# Shaping a helical minibinder against a mannose transporter subunit

The target was subunit IIA of a mannose phosphotransferase system (PTS) transporter from Bacilli, possibly just one domain of that protein. Its binding site combined helical surfaces, bearing both hydrophobic and acidic side chains, with neighboring loops.

Target sequence: MKAIFVCTHGNAAKELIQSAEMICGKQENTSFVPFEVNESAENLQAKIASEVAKLDLTEGILFLTDLKGGTPFNVLVRLLRNFDAVELVAGVNIPLLLEAFLSRETLSLKELANQVAETGRLGIYEYAAPLEEIEEDF

Starting binder: SRRREIRRAMARAIREFRRKMRKFRRRLRKLRRKLRRVERRSRRRGGSGEDEREARRIRRAIKRLEEEMEFEYLFFRAQMRRLRRLQ

A model of the two together, with the target as the first chain:
Amino acid sequence: MKAIFVCTHGNAAKELIQSAEMICGKQENTSFVPFEVNESAENLQAKIASEVAKLDLTEGILFLTDLKGGTPFNVLVRLLRNFDAVELVAGVNIPLLLEAFLSRETLSLKELANQVAETGRLGIYEYAAPLEEIEEDF
Amino acid sequence: SRRREIRRAMARAIREFRRKMRKFRRRLRKLRRKLRRVERRSRRRGGSGEDEREARRIRRAIKRLEEEMEFEYLFFRAQMRRLRRLQ
Repeated sequence: MKAIFVCTHGNAAKELIQSAEMICGKQENTSFVPFEVNESAENLQAKIASEVAKLDLTEGILFLTDLKGGTPFNVLVRLLRNFDAVELVAGVNIPLLLEAFLSRETLSLKELANQVAETGRLGIYEYAAPLEEIEEDF
Repeated sequence: SRRREIRRAMARAIREFRRKMRKFRRRLRKLRRKLRRVERRSRRRGGSGEDEREARRIRRAIKRLEEEMEFEYLFFRAQMRRLRRLQ
């Protein structure tokens, strides 16, 4: 299975993974690193390299992060050249992670990156009254 | 047994998902029929502003309903994955 690695400002990565696992079950070949207050980009990069080395990379790796343009994102962009099969998606949320865990064994890495981004956007839902309320006297 | 209880939970999840999908599909058919009527009326009346606004509202409702169906499918897949790992 493809590796999944999450890096966020603070402990969001850990908590997001735990929430997704509560919904879909425990996940293997998955890891995370927090970006900590006052941590240098160089220290973060070393922490990421250490954790990624523990993963099975034979089917590639999907990097997930919280914010485009943040330090975690910029560090991950620099690391991309170190991997033969790698993709990076920013804006991680619970639906995005669920799709990653559910589809990483069936989609190519490129397809997976595209699909998790789409599912993440779908997961941002503004409540609207359904037309069913207009027909509630069925 | 635990395995039997898990199988029953999976069967309940499947039935519940199918029920939700039937309700969604019925709503979608109604919206699509309404859209076709509005679009035919609009063509007969030369594309009035009222008809176009109504058609846009119905198209948005259809898209929204389709997105809700995709989200329900995501949660169904997640639930089934969790239950299968407990067997």

The 87-residue binder lay against this site through its second helix. All structures and binding outcomes were computed rather than measured. Each round altered the parent sequence, meaning the best design up to that point, and was compared with it.

## The second helix and the surface beneath it

In round 1, the L74M variant was predicted to lose much of its affinity. The binder's Leu74 had nestled among Pro95, Leu98, Glu99 and Thr119 of the target, whereas the methionine variant could not be placed reliably. Both residues are hydrophobic, so this spot probably favored the compact, branched shape of leucine.

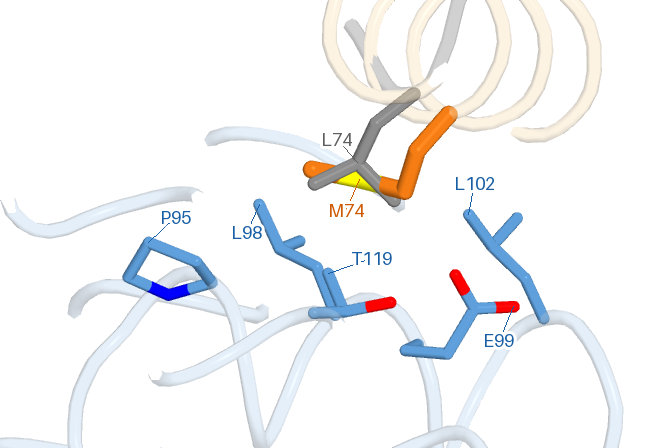
L74M beside target Pro95, Leu98, Glu99 and Thr119, with the old side chain gray, the new one orange and target residues blue. Each close-up shows one of several predicted models, with close polar atoms joined by dashes; the text counts only contacts that most of the models share.

R82V was evaluated in round 2, and the prediction was strongly unfavorable. The binder's Arg82 had rested on target Cys24 and Gly25, with a backbone-to-backbone hydrogen bond to Cys24. No dependable complex emerged with valine, which is short and less suited to helices and may have disturbed that close approach.

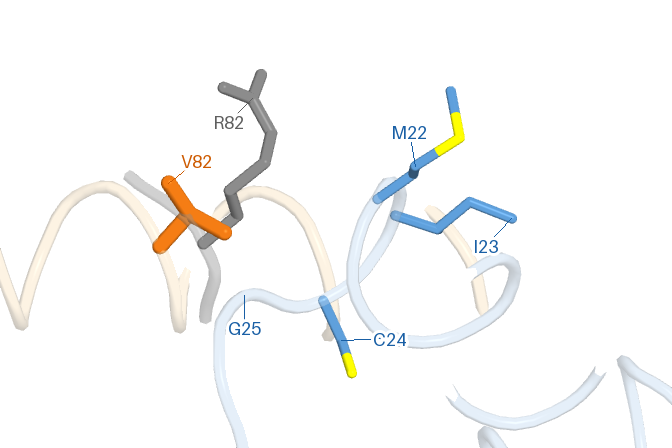
R82V near target Ile23, Cys24 and Gly25.

With R81M, in round 3, the binder was expected to bind more tightly. Its Arg81 had hydrogen bonded to the backbone of target Phe101 and leaned on Leu102. Met81 gave up the bond but reached both Leu102 and Cys24, suggesting that a flexible nonpolar chain suited this patch. Elsewhere, binder Glu70 moved away from the similarly charged target Glu118, and binder Phe71 eased off target Pro95. R81M entered the parent sequence.

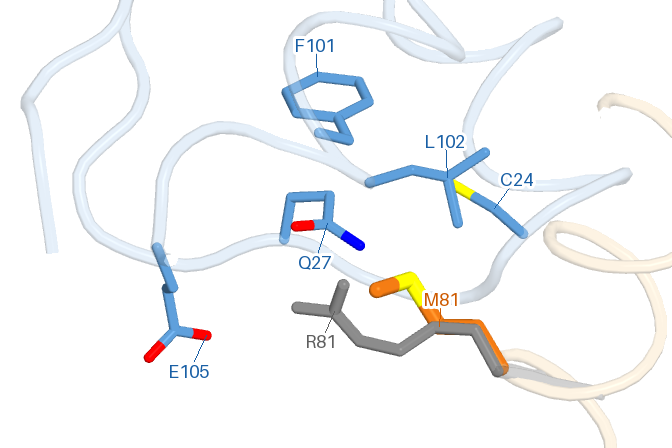
R81M among target Cys24, Phe101 and Leu102.

Round 4's F71M+R77P variant was predicted to suffer a large loss of affinity. The binder's Phe71 had only grazed target Leu122, but its Arg77 had formed a salt bridge with target Glu99 and lain against Leu102. The variant had no trustworthy binding geometry. Proline removes the charge and disrupts helices, making it the likelier cause, although neither substitution was tested alone.

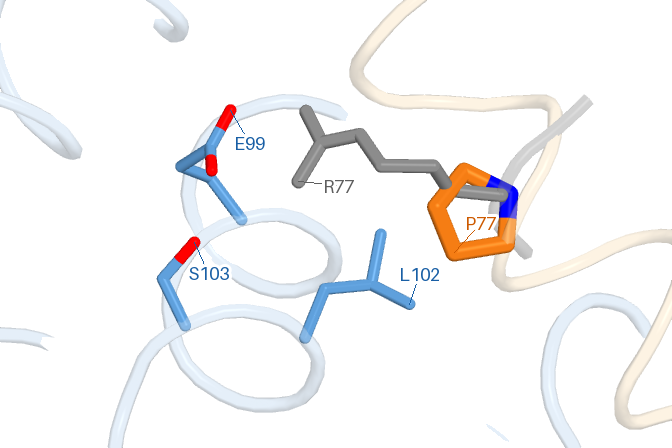
R77P, with the variant overlaid on the earlier design's pose, near target Glu99 and Leu102.

## The loops flanking the site

For R82E+R85L, in round 5, the computed verdict was strongly unfavorable. The binder's Arg82 and Arg85 had hydrogen bonded to the backbone of target Cys24 and Lys26, respectively, and the modelled complex became uncertain without them. Glutamate reversed one charge, while leucine's side chain could offer no hydrogen bond. Their separate effects remained unknown.

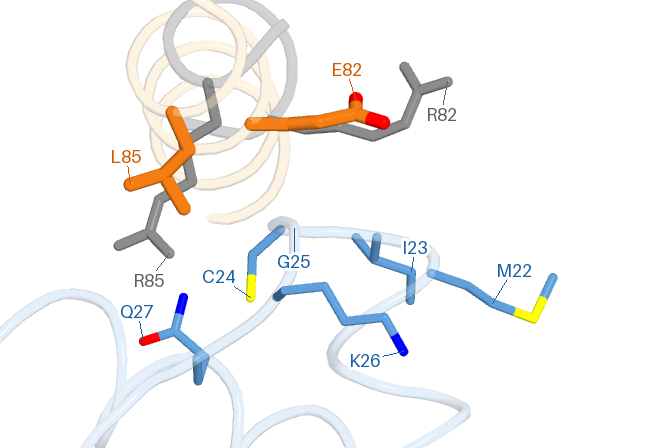
R82E+R85L beside target Cys24, Gly25 and Lys26.

With R64H, in round 6, the binder was expected to bind about as tightly as before. Its Arg64 had hydrogen bonded to the backbone of target Glu126. His64 instead bonded to Tyr125 and sat against Tyr125 and Ala128, while binder Phe75 gained contact with target Leu98. One polar attachment apparently stood in for another, and the parent sequence was retained.

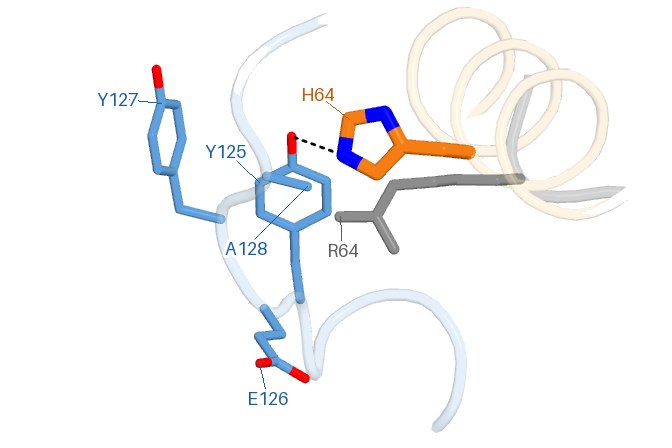
R64H alongside target Tyr125, Glu126 and Ala128.

In round 7, the R85Q variant was predicted to gain affinity. Like the arginine before it, the binder's Gln85 hydrogen bonded to the backbone of target Lys26, and it also settled against Gly25. The shorter, neutral amide may have fitted this loop more snugly. Although binder Glu70 again approached target Glu118, R85Q was carried forward.

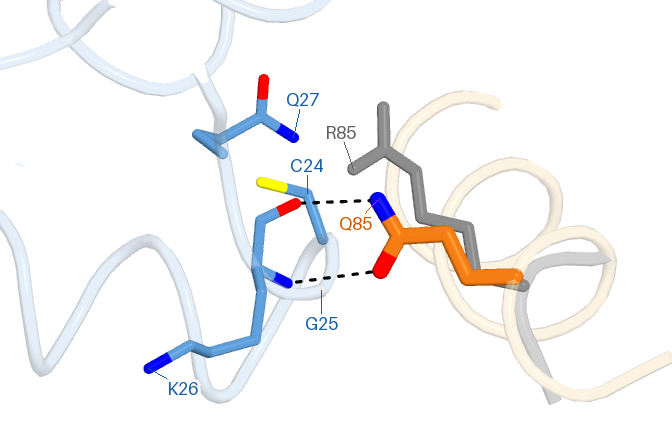
R85Q next to target Gly25 and Lys26.

## The target's C-terminal stretch and nearby contacts

R27Y was assessed in round 8, and the prediction was neutral. Arg27, on the binder's first helix, had scarcely reached target Glu132. Tyr27 hydrogen bonded to the backbone of target Leu131 and lay against Leu131, Glu133 and Ile134, while binder Glu70 drew away from target Glu118. These additions brought no clear benefit, perhaps because the target's tail was mobile.

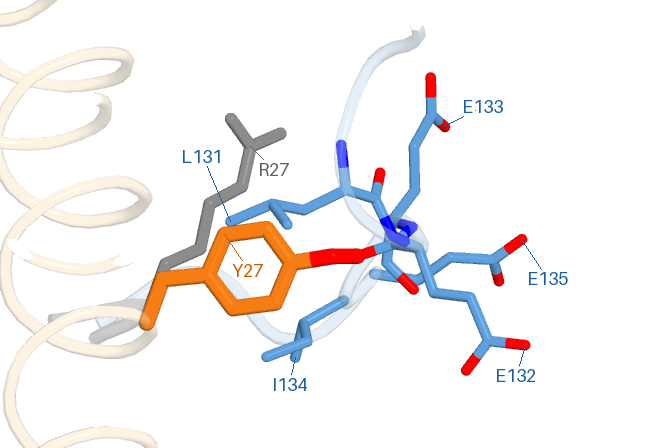
R27Y near target Leu131, Glu133 and Ile134.

With L65V+F71Y, in round 9, binding was expected to stay about the same. Shortening the binder's Leu65 to valine removed its contact with target Leu131. Its Tyr71 rested on target Gly123, where phenylalanine had only brushed Pro95. The changes may have offset each other, or both may have mattered little.

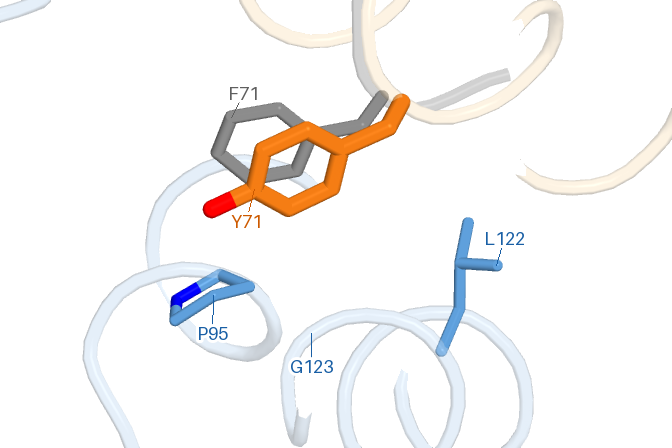
F71Y near target Pro95, Leu122 and Gly123.

The A61N variant of round 10 was predicted to keep the affinity of the parent sequence. The binder's Ala61 had hardly met target Ile134, whereas the longer Asn61 reached Leu131. Binder Leu31 also gained contact with target Ile134, and binder Arg37 formed a salt bridge with target Asp137. Again, extra contacts along the tail seemed to count for little.

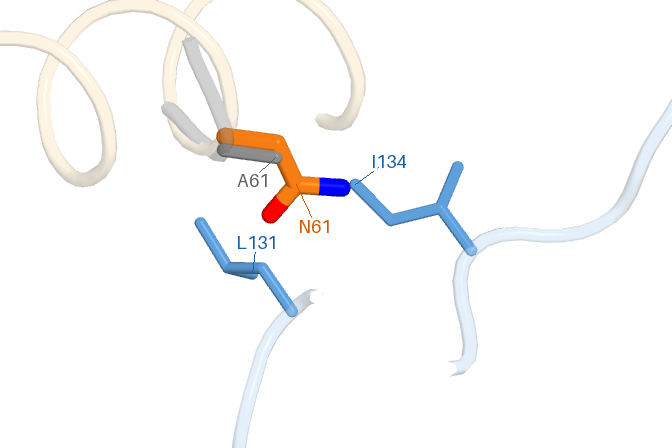
A61N beside target Leu131 and Ile134.

## The binder's C-terminal turns

Q85P was evaluated in round 11, and the prediction was unfavorable. The binder's Pro85 made no lasting contact, giving up both the fit against target Gly25 and the hydrogen bond to Lys26. Proline has no hydrogen bond donor and may also have distorted the helix end. A new contact between binder Phe71 and target Gly123 did not compensate.

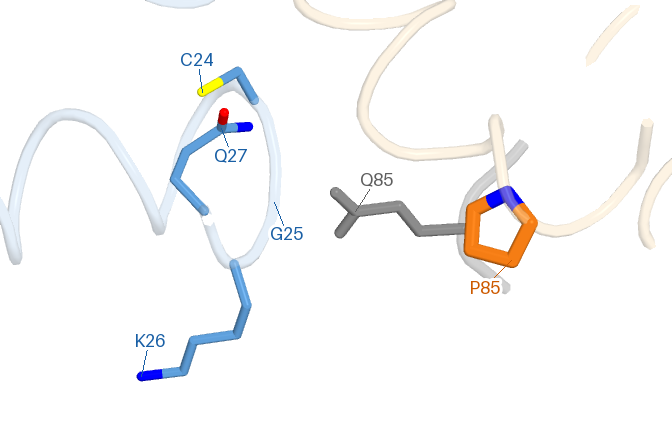
Q85P near target Gly25 and Lys26.

With K34V+M81V, in round 12, the binder was expected to bind less tightly. Its Lys34 had lain against target Phe138, while Val34 only skimmed Ile134. Val81 kept target Leu102 but lost Cys24, and the neighboring Arg82 lost its backbone bond to Cys24, although binder Phe71 gained target Pro95 and Gly123. Valine was plausibly too short at 81, but the pairing obscured each substitution's share.

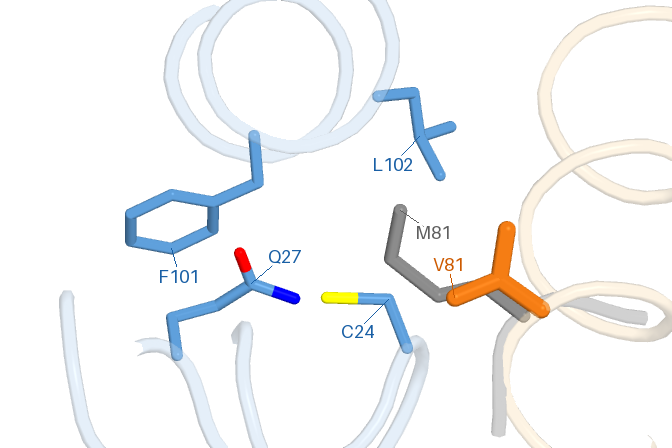
M81V among target Cys24, Phe101 and Leu102.

In round 13, the M81L variant was predicted to lose affinity. Like valine, the binder's Leu81 touched target Leu102 without reaching Cys24, and this time nothing else had been substituted. Hydrophobicity alone therefore seemed insufficient. Methionine's longer, unbranched chain probably let it span both target residues.

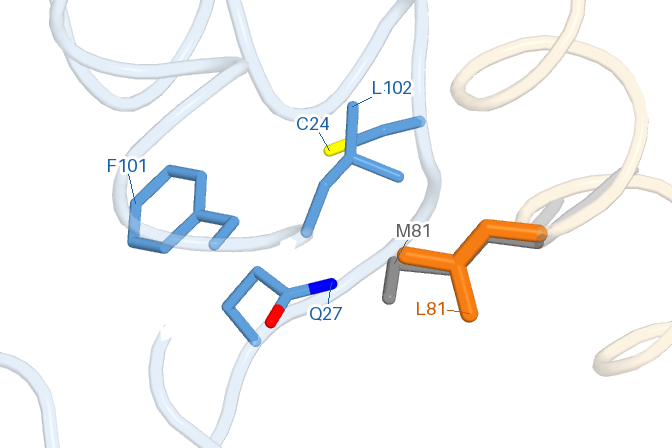
M81L among target Cys24, Phe101 and Leu102.

## The edges of the interface

For R27Y+K34F, in round 14, the computed effect on binding was neutral. The binder's Tyr27 lay against target Leu131 and Glu135, replacing arginine's faint touch on Glu132. Phe34 found no stable partner, so the former lysine's contact with target Phe138 disappeared. That contact appeared dispensable, at least with Tyr27 present.

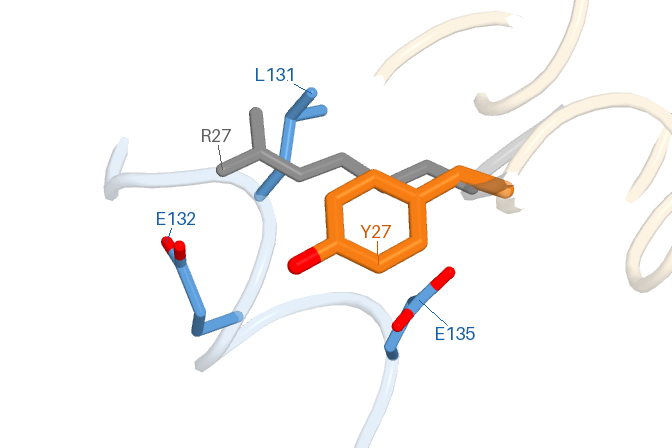
R27Y near target Leu131, Glu132 and Glu135.

With E70A, in round 15, the binder was expected to bind about as tightly as the parent sequence. Its Glu70 had sat near target Glu118, a potentially repulsive pairing. Ala70 made no sustained contact, and binder Phe71 settled on target Gly123. Since removing the charge gave no clear gain, the repulsion was probably mild.

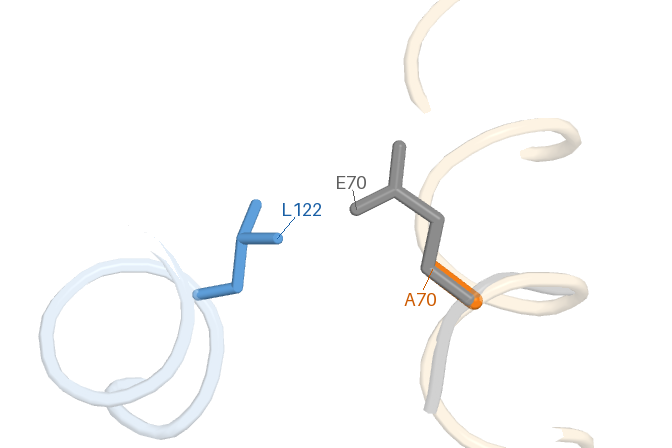
E70A beside target Leu122.

Round 16's L65A variant was predicted to retain its affinity. Trimming the binder's Leu65 removed its contact with target Leu131, while binder Leu31, Arg64 and Phe71 picked up target Ile134, Tyr125 and Leu122, respectively. A large side chain at 65 thus seemed unnecessary, perhaps because other residues could adjust.

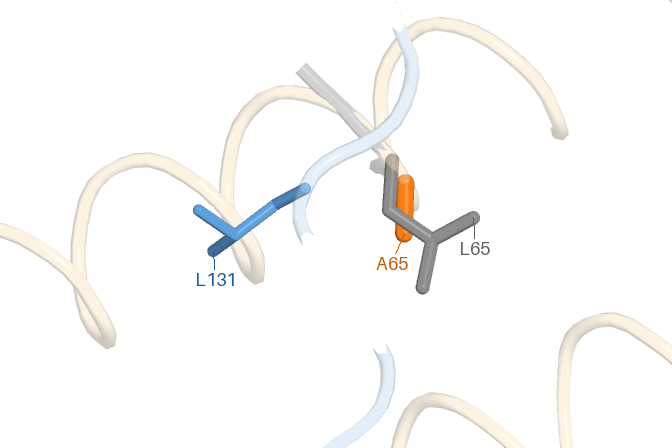
L65A beside target Leu131.

## Around target Tyr125 and the surrounding loops

L65T+F71L was evaluated in round 17, and the prediction was favorable. The binder's Thr65 let go of target Leu131. Its Leu71 fitted against target Leu122 and Tyr125, where phenylalanine had made only glancing contact with Pro95. Binder Arg64 and Glu68 both gained hydrogen bonds to Tyr125, and Arg64 also lay against it. The smaller leucine may have let the helix seat better, though no variant separated it from Thr65. Both substitutions joined the parent sequence.

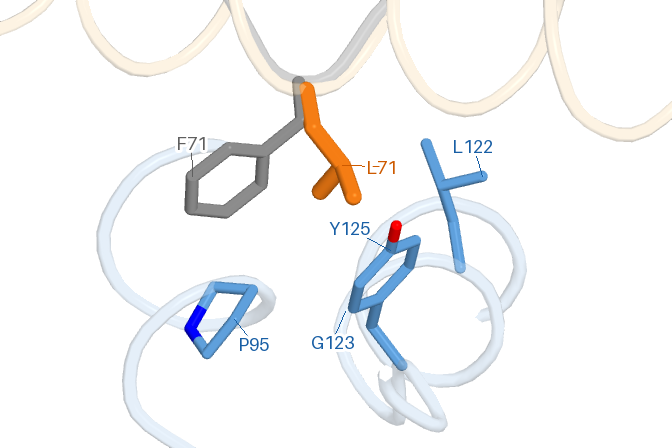
F71L among target Pro95, Leu122, Gly123 and Tyr125.

With R27Y, tried on this new parent sequence in round 18, binding was expected to be essentially unchanged. The binder's Tyr27 hydrogen bonded to the backbone of target Leu131, which arginine had merely brushed, while binder Ala78 lost contact with target Ile23. As before, a better-connected residue 27 offered no clear advantage.

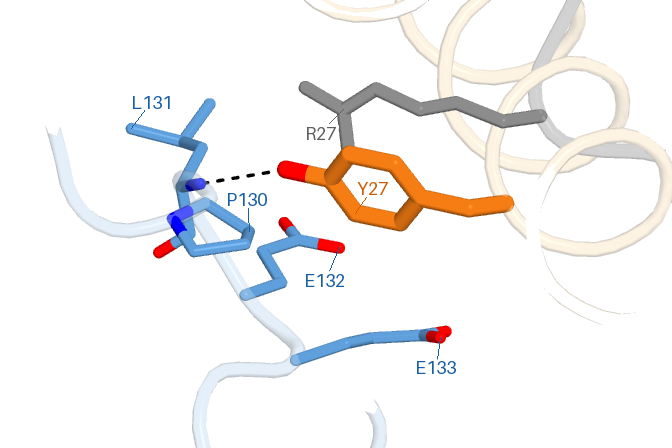
R27Y near target Pro130, Leu131 and Glu132.

In round 19, the E68L+Q85Y variant was predicted to lose affinity. The binder's Leu68 still rested on target Tyr125 but could not reproduce glutamate's hydrogen bond. Bulky Tyr85 only grazed target Gly25 and Lys26, losing glutamine's bond to the backbone. Either lost hydrogen bond, or both, could have caused the decline.

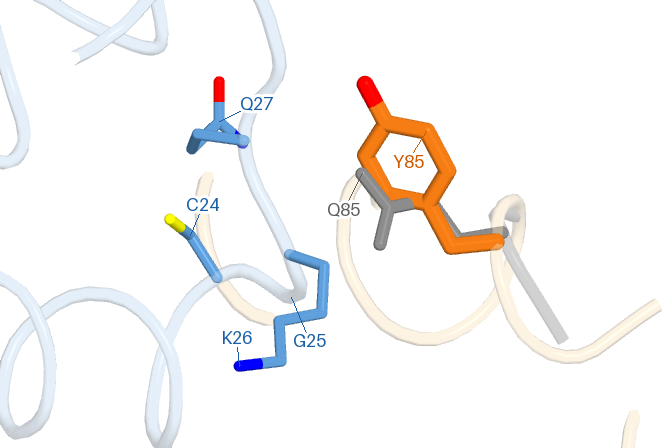
Q85Y next to target Gly25 and Lys26.

## What the target favored

The best design came from round 17 and carried L65T+F71L+R81M+R85Q. It was predicted to bind far better than the starting binder, with a confidently modelled interface.

Final binder: SRRREIRRAMARAIREFRRKMRKFRRRLRKLRRKLRRVERRSRRRGGSGEDEREARRIRRAIKRTEEEMELEYLFFRAQMMRLRQLQ

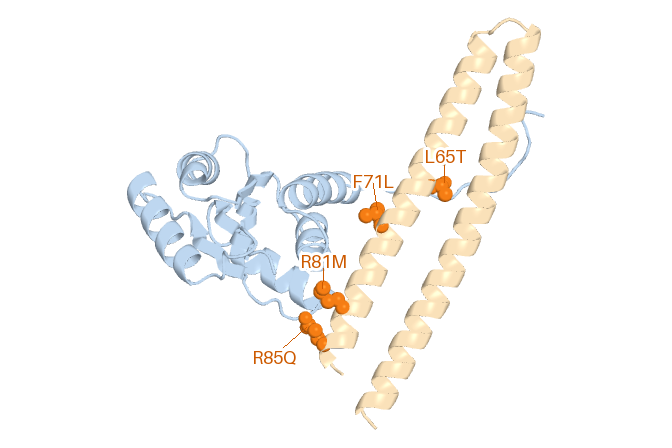
The final complex, with the target pale blue, the binder pale orange and side chains that differ from the start as orange spheres.

The predictions favored an unbroken second helix with closely fitted hydrophobic side chains. On the binder, that meant leucine at 74 against target Pro95 and Leu98, and methionine at 81 spanning target Cys24 and Leu102. Leucine at 71, against target Leu122 and Tyr125, was favored in combination with threonine at 65. Binder Phe75 and Ala78 covered target Ile23 but were never varied.

Polar binder residues framed this core. Arg77 paired with target Glu99, Arg82 lay along Cys24 and Gly25, and the neutral Gln85 bonded to the Lys26 backbone. Further along the site, binder Arg64 and Glu68 hydrogen bonded to target Tyr125, and histidine had been an acceptable alternative at 64.

The predictions argued against methionine at 74, shorter branched residues at 81, valine at 82, and proline in the binding helix. Combinations that stripped hydrogen bonding groups from positions 68, 82 or 85 also fared poorly. Adding contacts with the target's tail or removing the charge at binder position 70 made little difference to predicted binding, which depended more on side-chain fit along the second helix.